Designing a minibinder against a Micrococcaceae lysozyme

A phenylalanine flanked by two tyrosines stands out from a short helix on this target, a lysozyme from Micrococcaceae. The starting binder, a chain of 69 residues, lays three helices over that aromatic patch and its surroundings.

Target sequence (possibly one domain of the enzyme): MYYTPQIGLHYIGAGIREAWWNKGGQTGVAGYPVSDEGYWYAGGAVQTFQGGTFYFTPQYGTRLLQGAIRWEYETSGGYFYMGRPVTDEYAANASTRAQRFEDGIIYWSNGRTWTERY

Starting binder: DRRRILRRLRKAVKRFLRDFPEDYPALRRFLESQGLSEKEIERIMRKHFGQMGRDFFRAVRRFLEELAA

The two are predicted to dock like this:
């Protein structure tokens, strides 16, 4: 958890802890932390847990990336390929998960991911 | 469409060139204000901006793969 006049309050990981508790804490979808909270170069904070990675930005708050969508985001270049995460993962329909980023949407269904970029 | 891919690649390059120069001095000044040693400041800066470089390289590689397809 960091504060600085030059960076402002939006770099600080209090939002990660709150979002984690809102998702059930250690018994929730993310489980226990496996890294310390750290600075994320896209203007916020990042922290990895057993079940996913939280990304905080002042623009969009704290968003959890999990599973195949997280893997696709991170291996495709993350911020530089898709921008900042805008939503949490959501059900696009009964068989398809999705998550919106500044530059597009990453979908997952039946073990496959695909991306629709804006 | 090839033009869309090139536009997105240009955007990624602009993100890298704009964000790195602006964020690097600001983070460094913050860490200095906290009284951290030069060694600790350099370690933190290398970790975070090393991730930035790796992510940028991955994005460029992905866009180039799309252009070659």
């Amino acid at each position: 958890m960091y504060y600085t006049p030059q960076i402002g309050l939006h770099y600080i990981g209090a939002g990660i802890r709150e979002a984690w508790w809102n998702k059930g804490g250690q018994t929730g979808v993310a489980g226990y932390p496996v890294s310390d909270e750290g600075y994320w170069y896209a203007g916020g904070a990042v922290q990895t847990f057993q079940g996913g990675t939280f990304y905080f930005t002042p623009q969009y708050g704290t968003r959890l990336l999990q599973g195949a969508i997280r893997w696709e985001y991170e291996t495709s270049g993350g911020y530089f390929y898709m921008g900042r995460p805008v939503t949490d993962e959501y059900a696009a329909n009964a068989s398809t998960r999705a998550q919106r980023f500044e530059d597009g949407i990453i979908y997952w269904s039946n073990g496959r991911t695909w991306t629709e970029r804006y | 469409d090839r033009r869309r891919i090139l536009r997105r690649l240009r955007k990624a390059v602009k993100r890298f060139l704009r964000d790195f120069p602006e964020d690097y001095p600001a983070l460094r000044r913050f860490l200095e204000s906290q009284g951290l040693s030069e060694k600790e400041i350099e370690r933190i800066m290398r970790k975070h901006f090393g991730q930035m470089g790796r992510d940028f390289f991955r994005a460029v590689r992905r866009f180039l793969e799309e252009l070659a397809a």

All structures and binding effects here are computed, not measured. At the outset, the target's Phe80 sits between the binder's first and third helices, while its Tyr39 meets the second and third. Each mutant carries two binder mutations, made on the current lead, the best design so far, and is compared with that lead.

Mutant 1. The starting design receives p.Arg8Phe and p.Leu27Lys. In helix 1, Arg8 hydrogen-bonds to the backbone of target Arg117 and Tyr118, close to Arg117's like charge. In helix 2, Leu27 rests on target Tyr39. Against the target, this mutant is predicted to perform better, and it becomes the current lead. Phe8 lies against target Asp103 and Arg117, and Lys27 keeps the Tyr39 contact. Replacing a repelling charge with a ring that can stack on arginine may help, though neither mutation is tested alone.

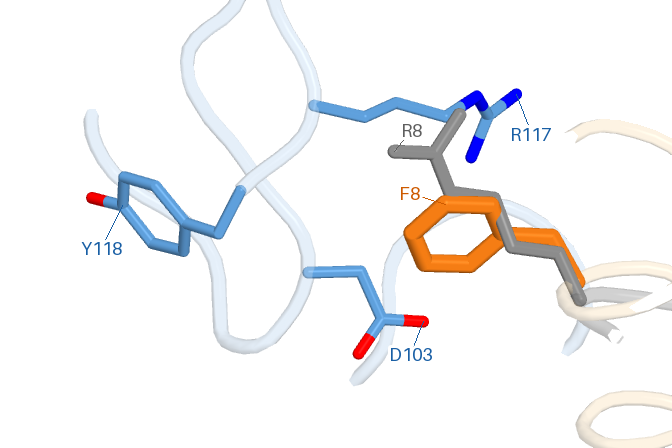
The site of p.Arg8Phe with target Asp103, Arg117 and Tyr118, showing the old side chain in gray, the new one in orange and target residues in blue. In every panel, a dashed line is a polar contact in that particular model; a bond that most other predictions lack is treated as absent in the text.

Mutant 2. Here p.Ala26Asn accompanies p.Glu66Ala. Ala26, in helix 2, has no lasting target contact, while Glu66, in helix 3, hydrogen-bonds to target Tyr81. According to the prediction, the binder becomes no better or worse at holding the target, so the lead stays. Neither new residue engages the target steadily, which suggests that the Glu66 hydrogen bond is dispensable.

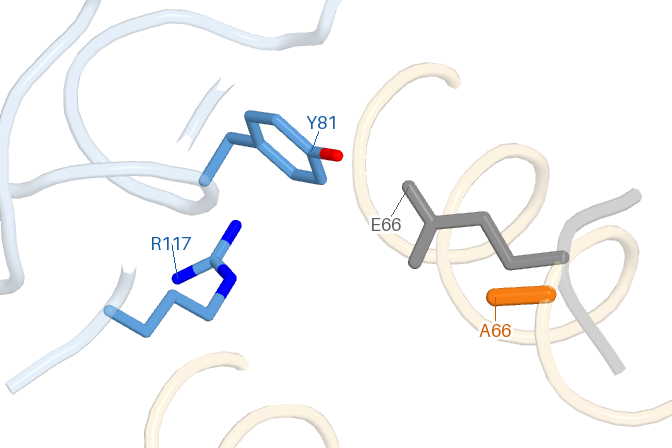
The site of p.Glu66Ala with target Tyr81 and Arg117.

Mutant 3. This time p.Ala26Asn is paired with p.Gln51Asn. Ala26 has no steady partner, and Gln51, in helix 3, only grazes target Tyr41. The computed verdict is that the pair is inconsequential, and it is dropped. Asn26 stays clear of the target and Asn51 still only brushes Tyr41. Binder Arg58 gains a hydrogen bond to the backbone of target Glu74, with no evident benefit.

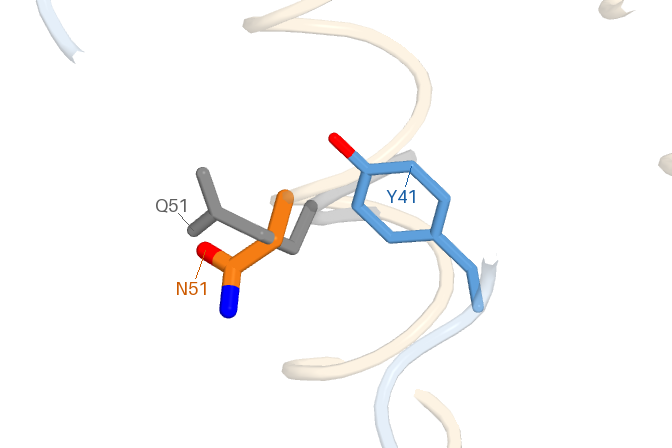
The site of p.Gln51Asn with target Tyr41.

Mutant 4. The mutations are p.Asp19Trp and p.Met52Arg. Asp19, in helix 1, hydrogen-bonds to target Tyr79, and Met52, in helix 3, nestles against target Tyr41 and Phe80. With both mutations in place, the binder is predicted to fall far short of the current lead. It can no longer be placed reliably on the target, so new contacts cannot be read. A charge between those rings could be costly, as could the bulk of tryptophan.

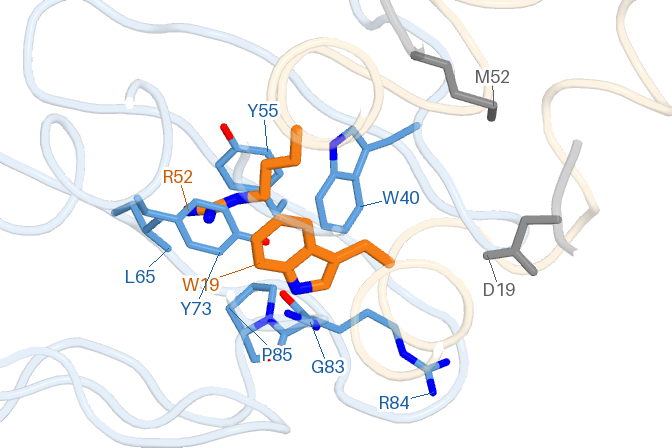
The p.Met52Arg and p.Asp19Trp mutant laid onto the lead's pose, with target Trp40, Tyr55, Leu65, Tyr73, Gly83, Arg84 and Pro85.

Mutant 5. Next come p.Phe30Tyr and p.Arg62Ile. Phe30, in helix 2, makes no steady contact. Arg62, in helix 3, forms a salt bridge with target Glu72 and lies along Ser76 and Tyr81. Computed binding is essentially unaltered, and the lead is retained. Tyr30 reaches target Tyr39, while Ile62 keeps only Ser76. Either the salt bridge matters little or the new ring contact offsets its loss.

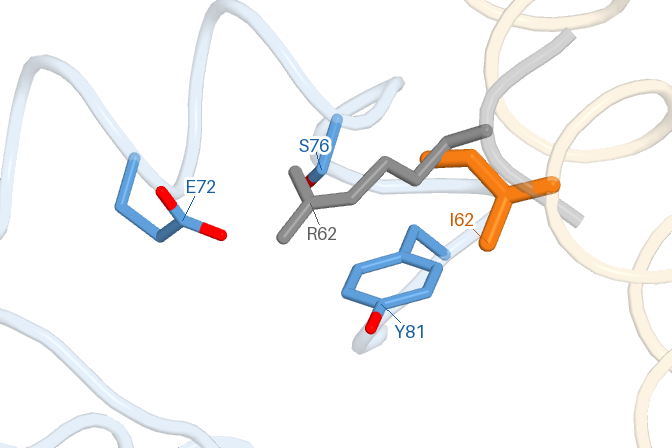
The site of p.Arg62Ile with target Glu72, Ser76 and Tyr81.

Mutant 6. This mutant combines p.Arg4Glu and p.Phe56Tyr. Arg4, in helix 1, hydrogen-bonds to the backbone of target Arg117 and Tyr118, and Phe56, in helix 3, leans on target Phe80. The model suggests that affinity ends up far lower than before. Glu4 loses the hydrogen bonds. Tyr56 still meets Phe80, but binder Ala12 no longer does. The added hydroxyl may disturb a snug nonpolar pocket, or the charge reversal may be responsible.

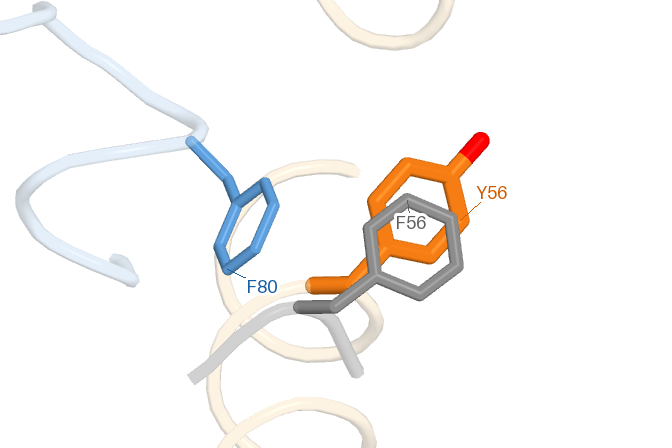
The site of p.Phe56Tyr with target Phe80.

Mutant 7. Methionine enters twice, through p.Phe30Met and p.Asp55Met. Phe30 has no regular partner, while Asp55, in helix 3, hydrogen-bonds to target Tyr41 and touches Gly77 and Phe80. Against the target, the mutant is predicted to perform on par with the current lead, which stays. Met30 finds target Tyr39, and Met55 gives up the hydrogen bond but lies against target Glu74, Gly77 and Phe80. Extra nonpolar contact may make up for the lost bond.

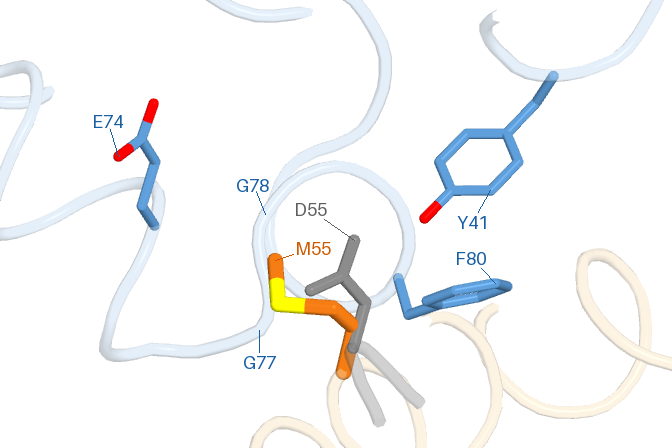
The site of p.Asp55Met with target Tyr41, Glu74, Gly77, Gly78 and Phe80.

Mutant 8. Now p.Phe16Met joins p.Glu66Ala. Phe16, in helix 1, contacts target Phe80, and Glu66 hydrogen-bonds to target Tyr81. According to the prediction, the pair makes the binder better at holding the target, and both mutations are carried forward. Met16 keeps Phe80, while Ala66 only skims Tyr81. Binder Phe8 trades target Asp103 for Tyr81, and binder Asp19 moves from target Tyr79 to Tyr41 and Ala42. A flexible methionine may let helix 1 settle differently. Although p.Glu66Ala appeared in neutral mutant 2, neither change is isolated.

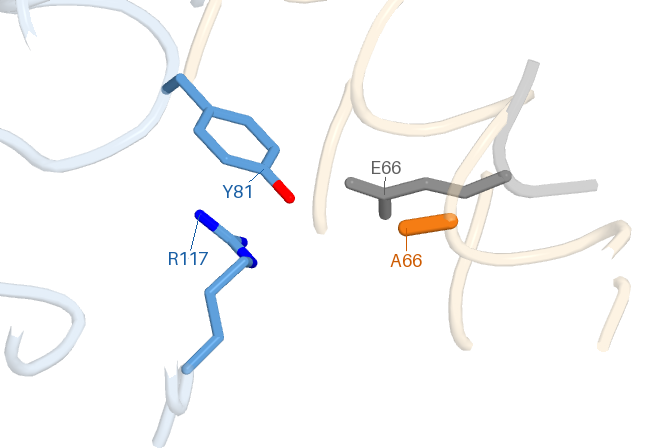
The site of p.Glu66Ala with target Tyr81 and Arg117.

Mutant 9. Both p.Ala26Asn and p.Leu31Met fall in helix 2. Ala26 lacks a steady contact, and Leu31 touches target Tyr39. The computed verdict is beneficial, making this the current lead. Asn26 again stays off the target, and Met31 keeps Tyr39. Methionine may fit that ring better than branched leucine does, but the contacts reveal no gain that explains the result or separates the two mutations.

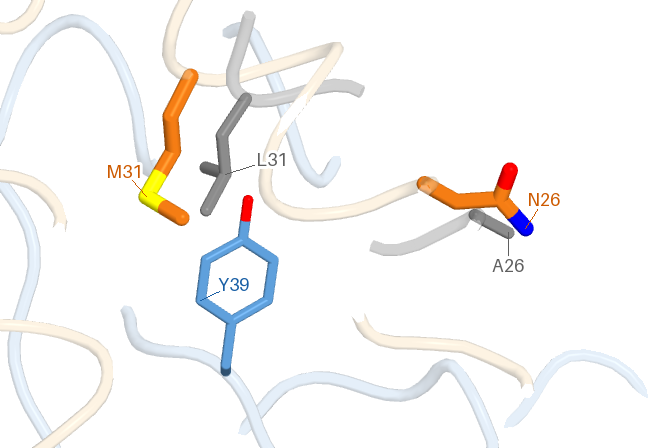
The sites of p.Leu31Met and p.Ala26Asn with target Tyr39.

Mutant 10. The pair is p.Phe8Ile and p.Asp55Gln. Phe8 lies against target Tyr81 and Arg117, while Asp55 hydrogen-bonds to target Tyr41 and also touches Gly77 and Phe80. With these mutations in place, the binder is expected to underperform the current lead by a wide margin. No dependable binding arrangement emerges. Position 55 accepted methionine earlier, which casts suspicion on losing the flat ring at position 8, though polar glutamine could also fit poorly.

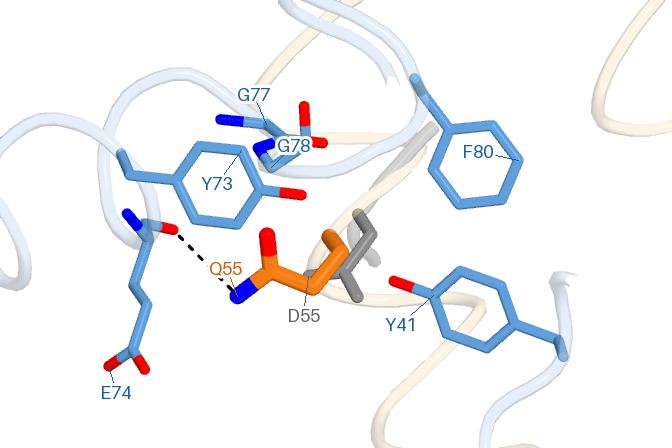
The site of p.Asp55Gln with target Tyr41, Tyr73, Glu74, Gly77, Gly78 and Phe80.

Mutant 11. Here p.Ala12Ser comes with p.Phe30His. Ala12, in helix 1, lightly touches target Phe80, and Phe30 now rests on target Ile7. Computed binding is much weaker. Ser12 remains at the edge of Phe80, and His30 hydrogen-bonds to target Tyr39 instead of covering Ile7. Binder Arg15 loses both target Phe80 and its salt bridge to Glu102. Both mutations add polarity near nonpolar surfaces, and either might unsettle the fit.

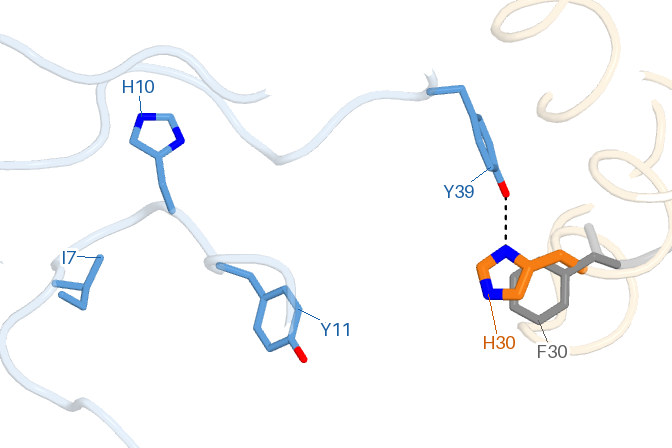
The site of p.Phe30His with target Ile7, His10, Tyr11 and Tyr39.

Mutant 12. The next mutations are p.Lys27Phe and p.Arg62Asp. Lys27 lies along target Tyr39, and Arg62 pairs with target Glu72 while touching Ser76 and Tyr81. The model suggests that affinity is left far lower, and it cannot settle on a trustworthy complex. Uncharged isoleucine was tolerated at position 62, so repulsion between Asp62 and Glu72 is a likelier cause than the missing salt bridge. Phe27 may contribute too.

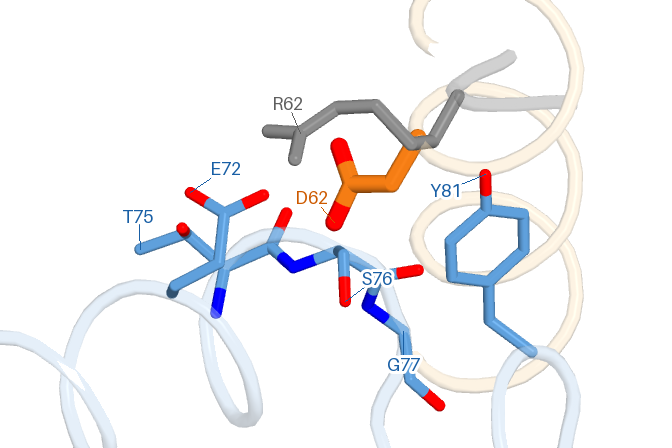
The p.Arg62Asp mutant laid onto the lead's pose, with target Glu72, Thr75, Ser76, Gly77 and Tyr81.

Mutant 13. Helix 3 receives p.Ile44Gln and p.Ala66Ser. Ile44 sits against target Tyr3 and Tyr39, while Ala66 just brushes target Tyr81. Against the target, the mutant is predicted to perform far worse than the current lead. Gln44 loses both tyrosines, Ser66 stays marginal, and the binder shifts, parting its Met31 from target Tyr39 and its His48 from target Trp40. Ile44 may be a nonpolar anchor for this end of the interface.

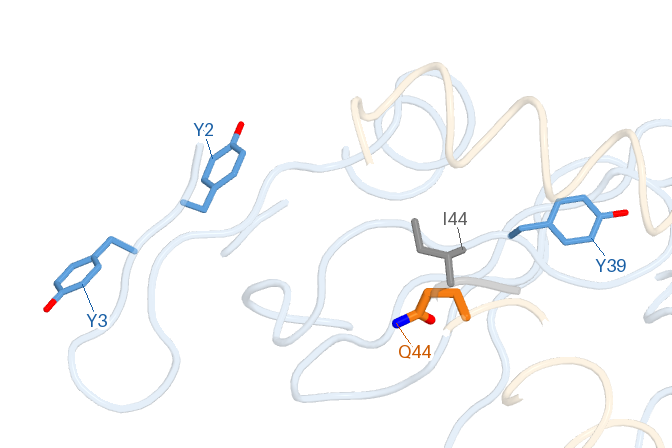
The site of p.Ile44Gln with target Tyr2, Tyr3 and Tyr39.

Mutant 14. In the same helix, p.Ile44Leu is combined with p.Phe63Met. Ile44 contacts target Tyr3 and Tyr39, and Phe63 contacts target Tyr81. According to the prediction, the binder becomes worse at holding the target. Met63 keeps Tyr81, but Leu44 loses its partners, and binder His48 again leaves target Trp40. Since leucine is also nonpolar, isoleucine's shape may matter, although the lost ring at position 63 could share the blame.

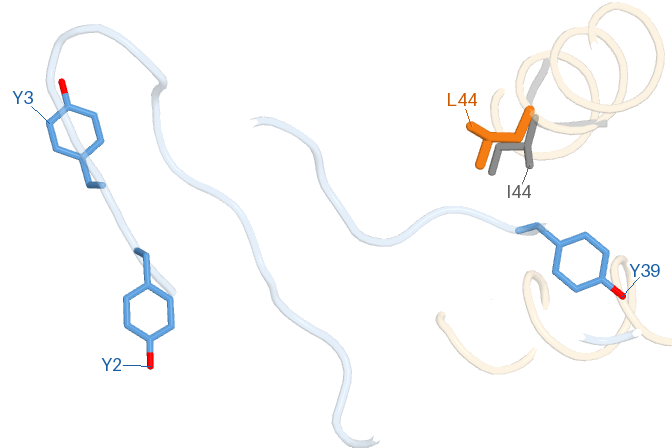
The site of p.Ile44Leu with target Tyr2, Tyr3 and Tyr39.

Mutant 15. Helix 1 receives p.Phe8Tyr and p.Arg18Phe. Phe8 touches target Tyr81 and Arg117, and Arg18 sits near the like charge of target Arg84. The computed verdict is strongly detrimental, with the binder's placement left uncertain. Removing a repulsion does not ensure a gain. Position 8 may lack room for a hydroxyl, or Phe18 may be unsuitable, and no contacts are available to decide.

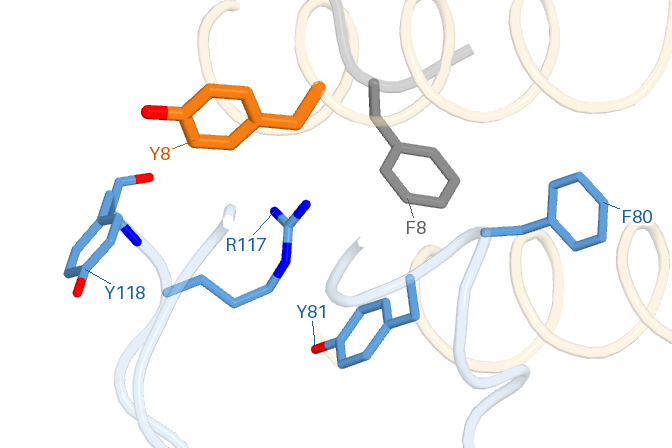
The p.Phe8Tyr mutant laid onto the lead's pose, with target Phe80, Tyr81, Arg117 and Tyr118.

Mutant 16. Also in helix 1 are p.Lys11Asn and p.Asp19Tyr. Lys11 forms a salt bridge with target Asp103, and Asp19 touches target Tyr41. With both mutations in place, the binder is predicted to match the current lead, which is kept. Asn11 hydrogen-bonds to Asp103 and Tyr19 stays against Tyr41, so preserving both partners may be enough. Position 19 can apparently hold a ring, hinting that bulk there does not by itself explain mutant 4.

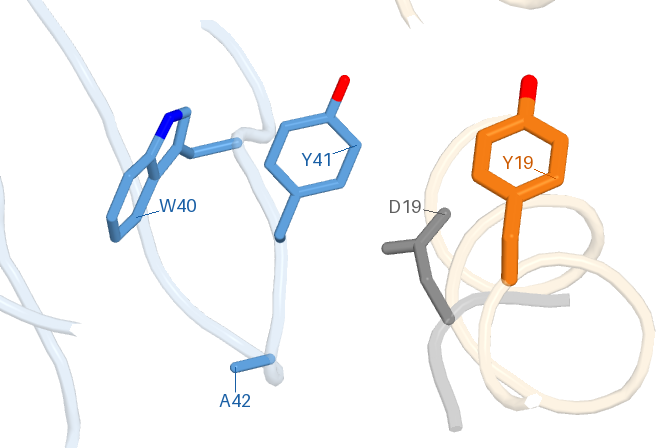
The site of p.Asp19Tyr with target Trp40, Tyr41 and Ala42.

Mutant 17. This mutant carries p.Arg15Met and p.Arg43Ser. Arg15, in helix 1, lies across target Tyr79 and Phe80 and forms salt bridges with Glu102 and Asp103. Arg43, in helix 3, has no steady partner. Computed binding is far weaker, and no credible bound position is found. Methionine cannot pair with the acidic loop, which is the likelier explanation, though serine could also weaken helix 3.

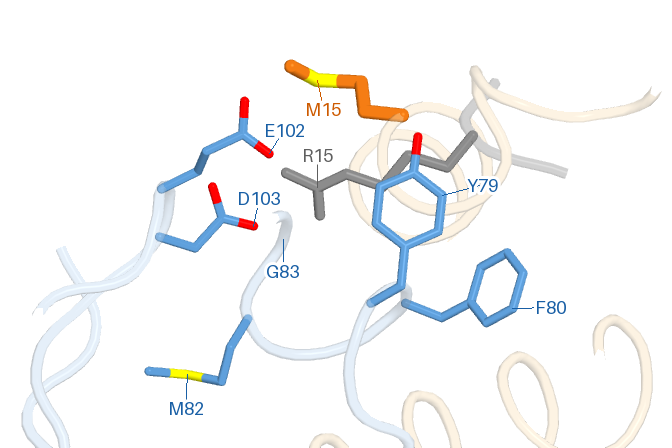
The p.Arg15Met mutant laid onto the lead's pose, with target Tyr79, Phe80, Met82, Gly83, Glu102 and Asp103.

The best design overall is mutant 9, which carries p.Arg8Phe, p.Phe16Met, p.Ala26Asn, p.Leu27Lys, p.Leu31Met and p.Glu66Ala. It is predicted to bind far better than the starting design, with a confidently modelled interface.

Final binder: DRRRILRFLRKAVKRMLRDFPEDYPNKRRFMESQGLSEKEIERIMRKHFGQMGRDFFRAVRRFLEALAA

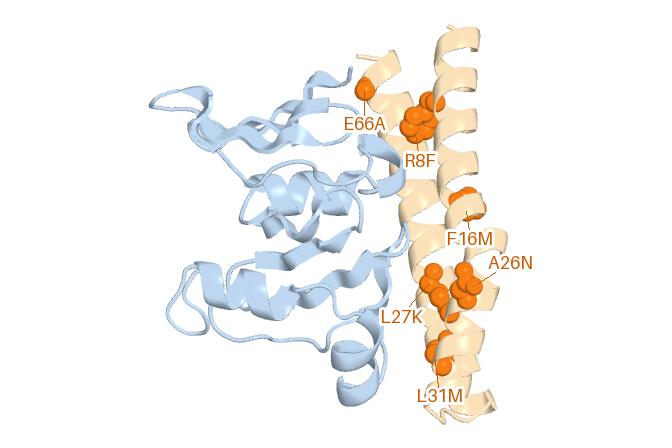
The whole final complex, with the target in pale blue, the binder in pale orange and side chains that differ from the start as orange spheres.

Because the mutations come in pairs, preferences at single positions remain inferences. The predictions favor nonpolar cover for the target's aromatic patch: binder Met52, Phe56 and Ala59 around Phe80, and Phe63 and Phe8 against Tyr81, with Phe8 also meeting Arg117. At the other end, they favor binder Ile44 against target Tyr3 and Tyr39, supported by Lys27, Met31 and His48 around Tyr39 and Phe30 on Ile7.

Among the charges, the predictions favor keeping binder Arg15, which links the aromatic patch to target Glu102 and Asp103. Other polar contacts look negotiable: position 11 accepts asparagine, 19 tyrosine, 55 methionine, 62 isoleucine and 66 alanine. Best avoided are a charge at position 52, an acid at 62 facing target Glu72, added polarity at 12 or 56 beside Phe80, and replacements for Ile44 or Phe8, even ones that look conservative.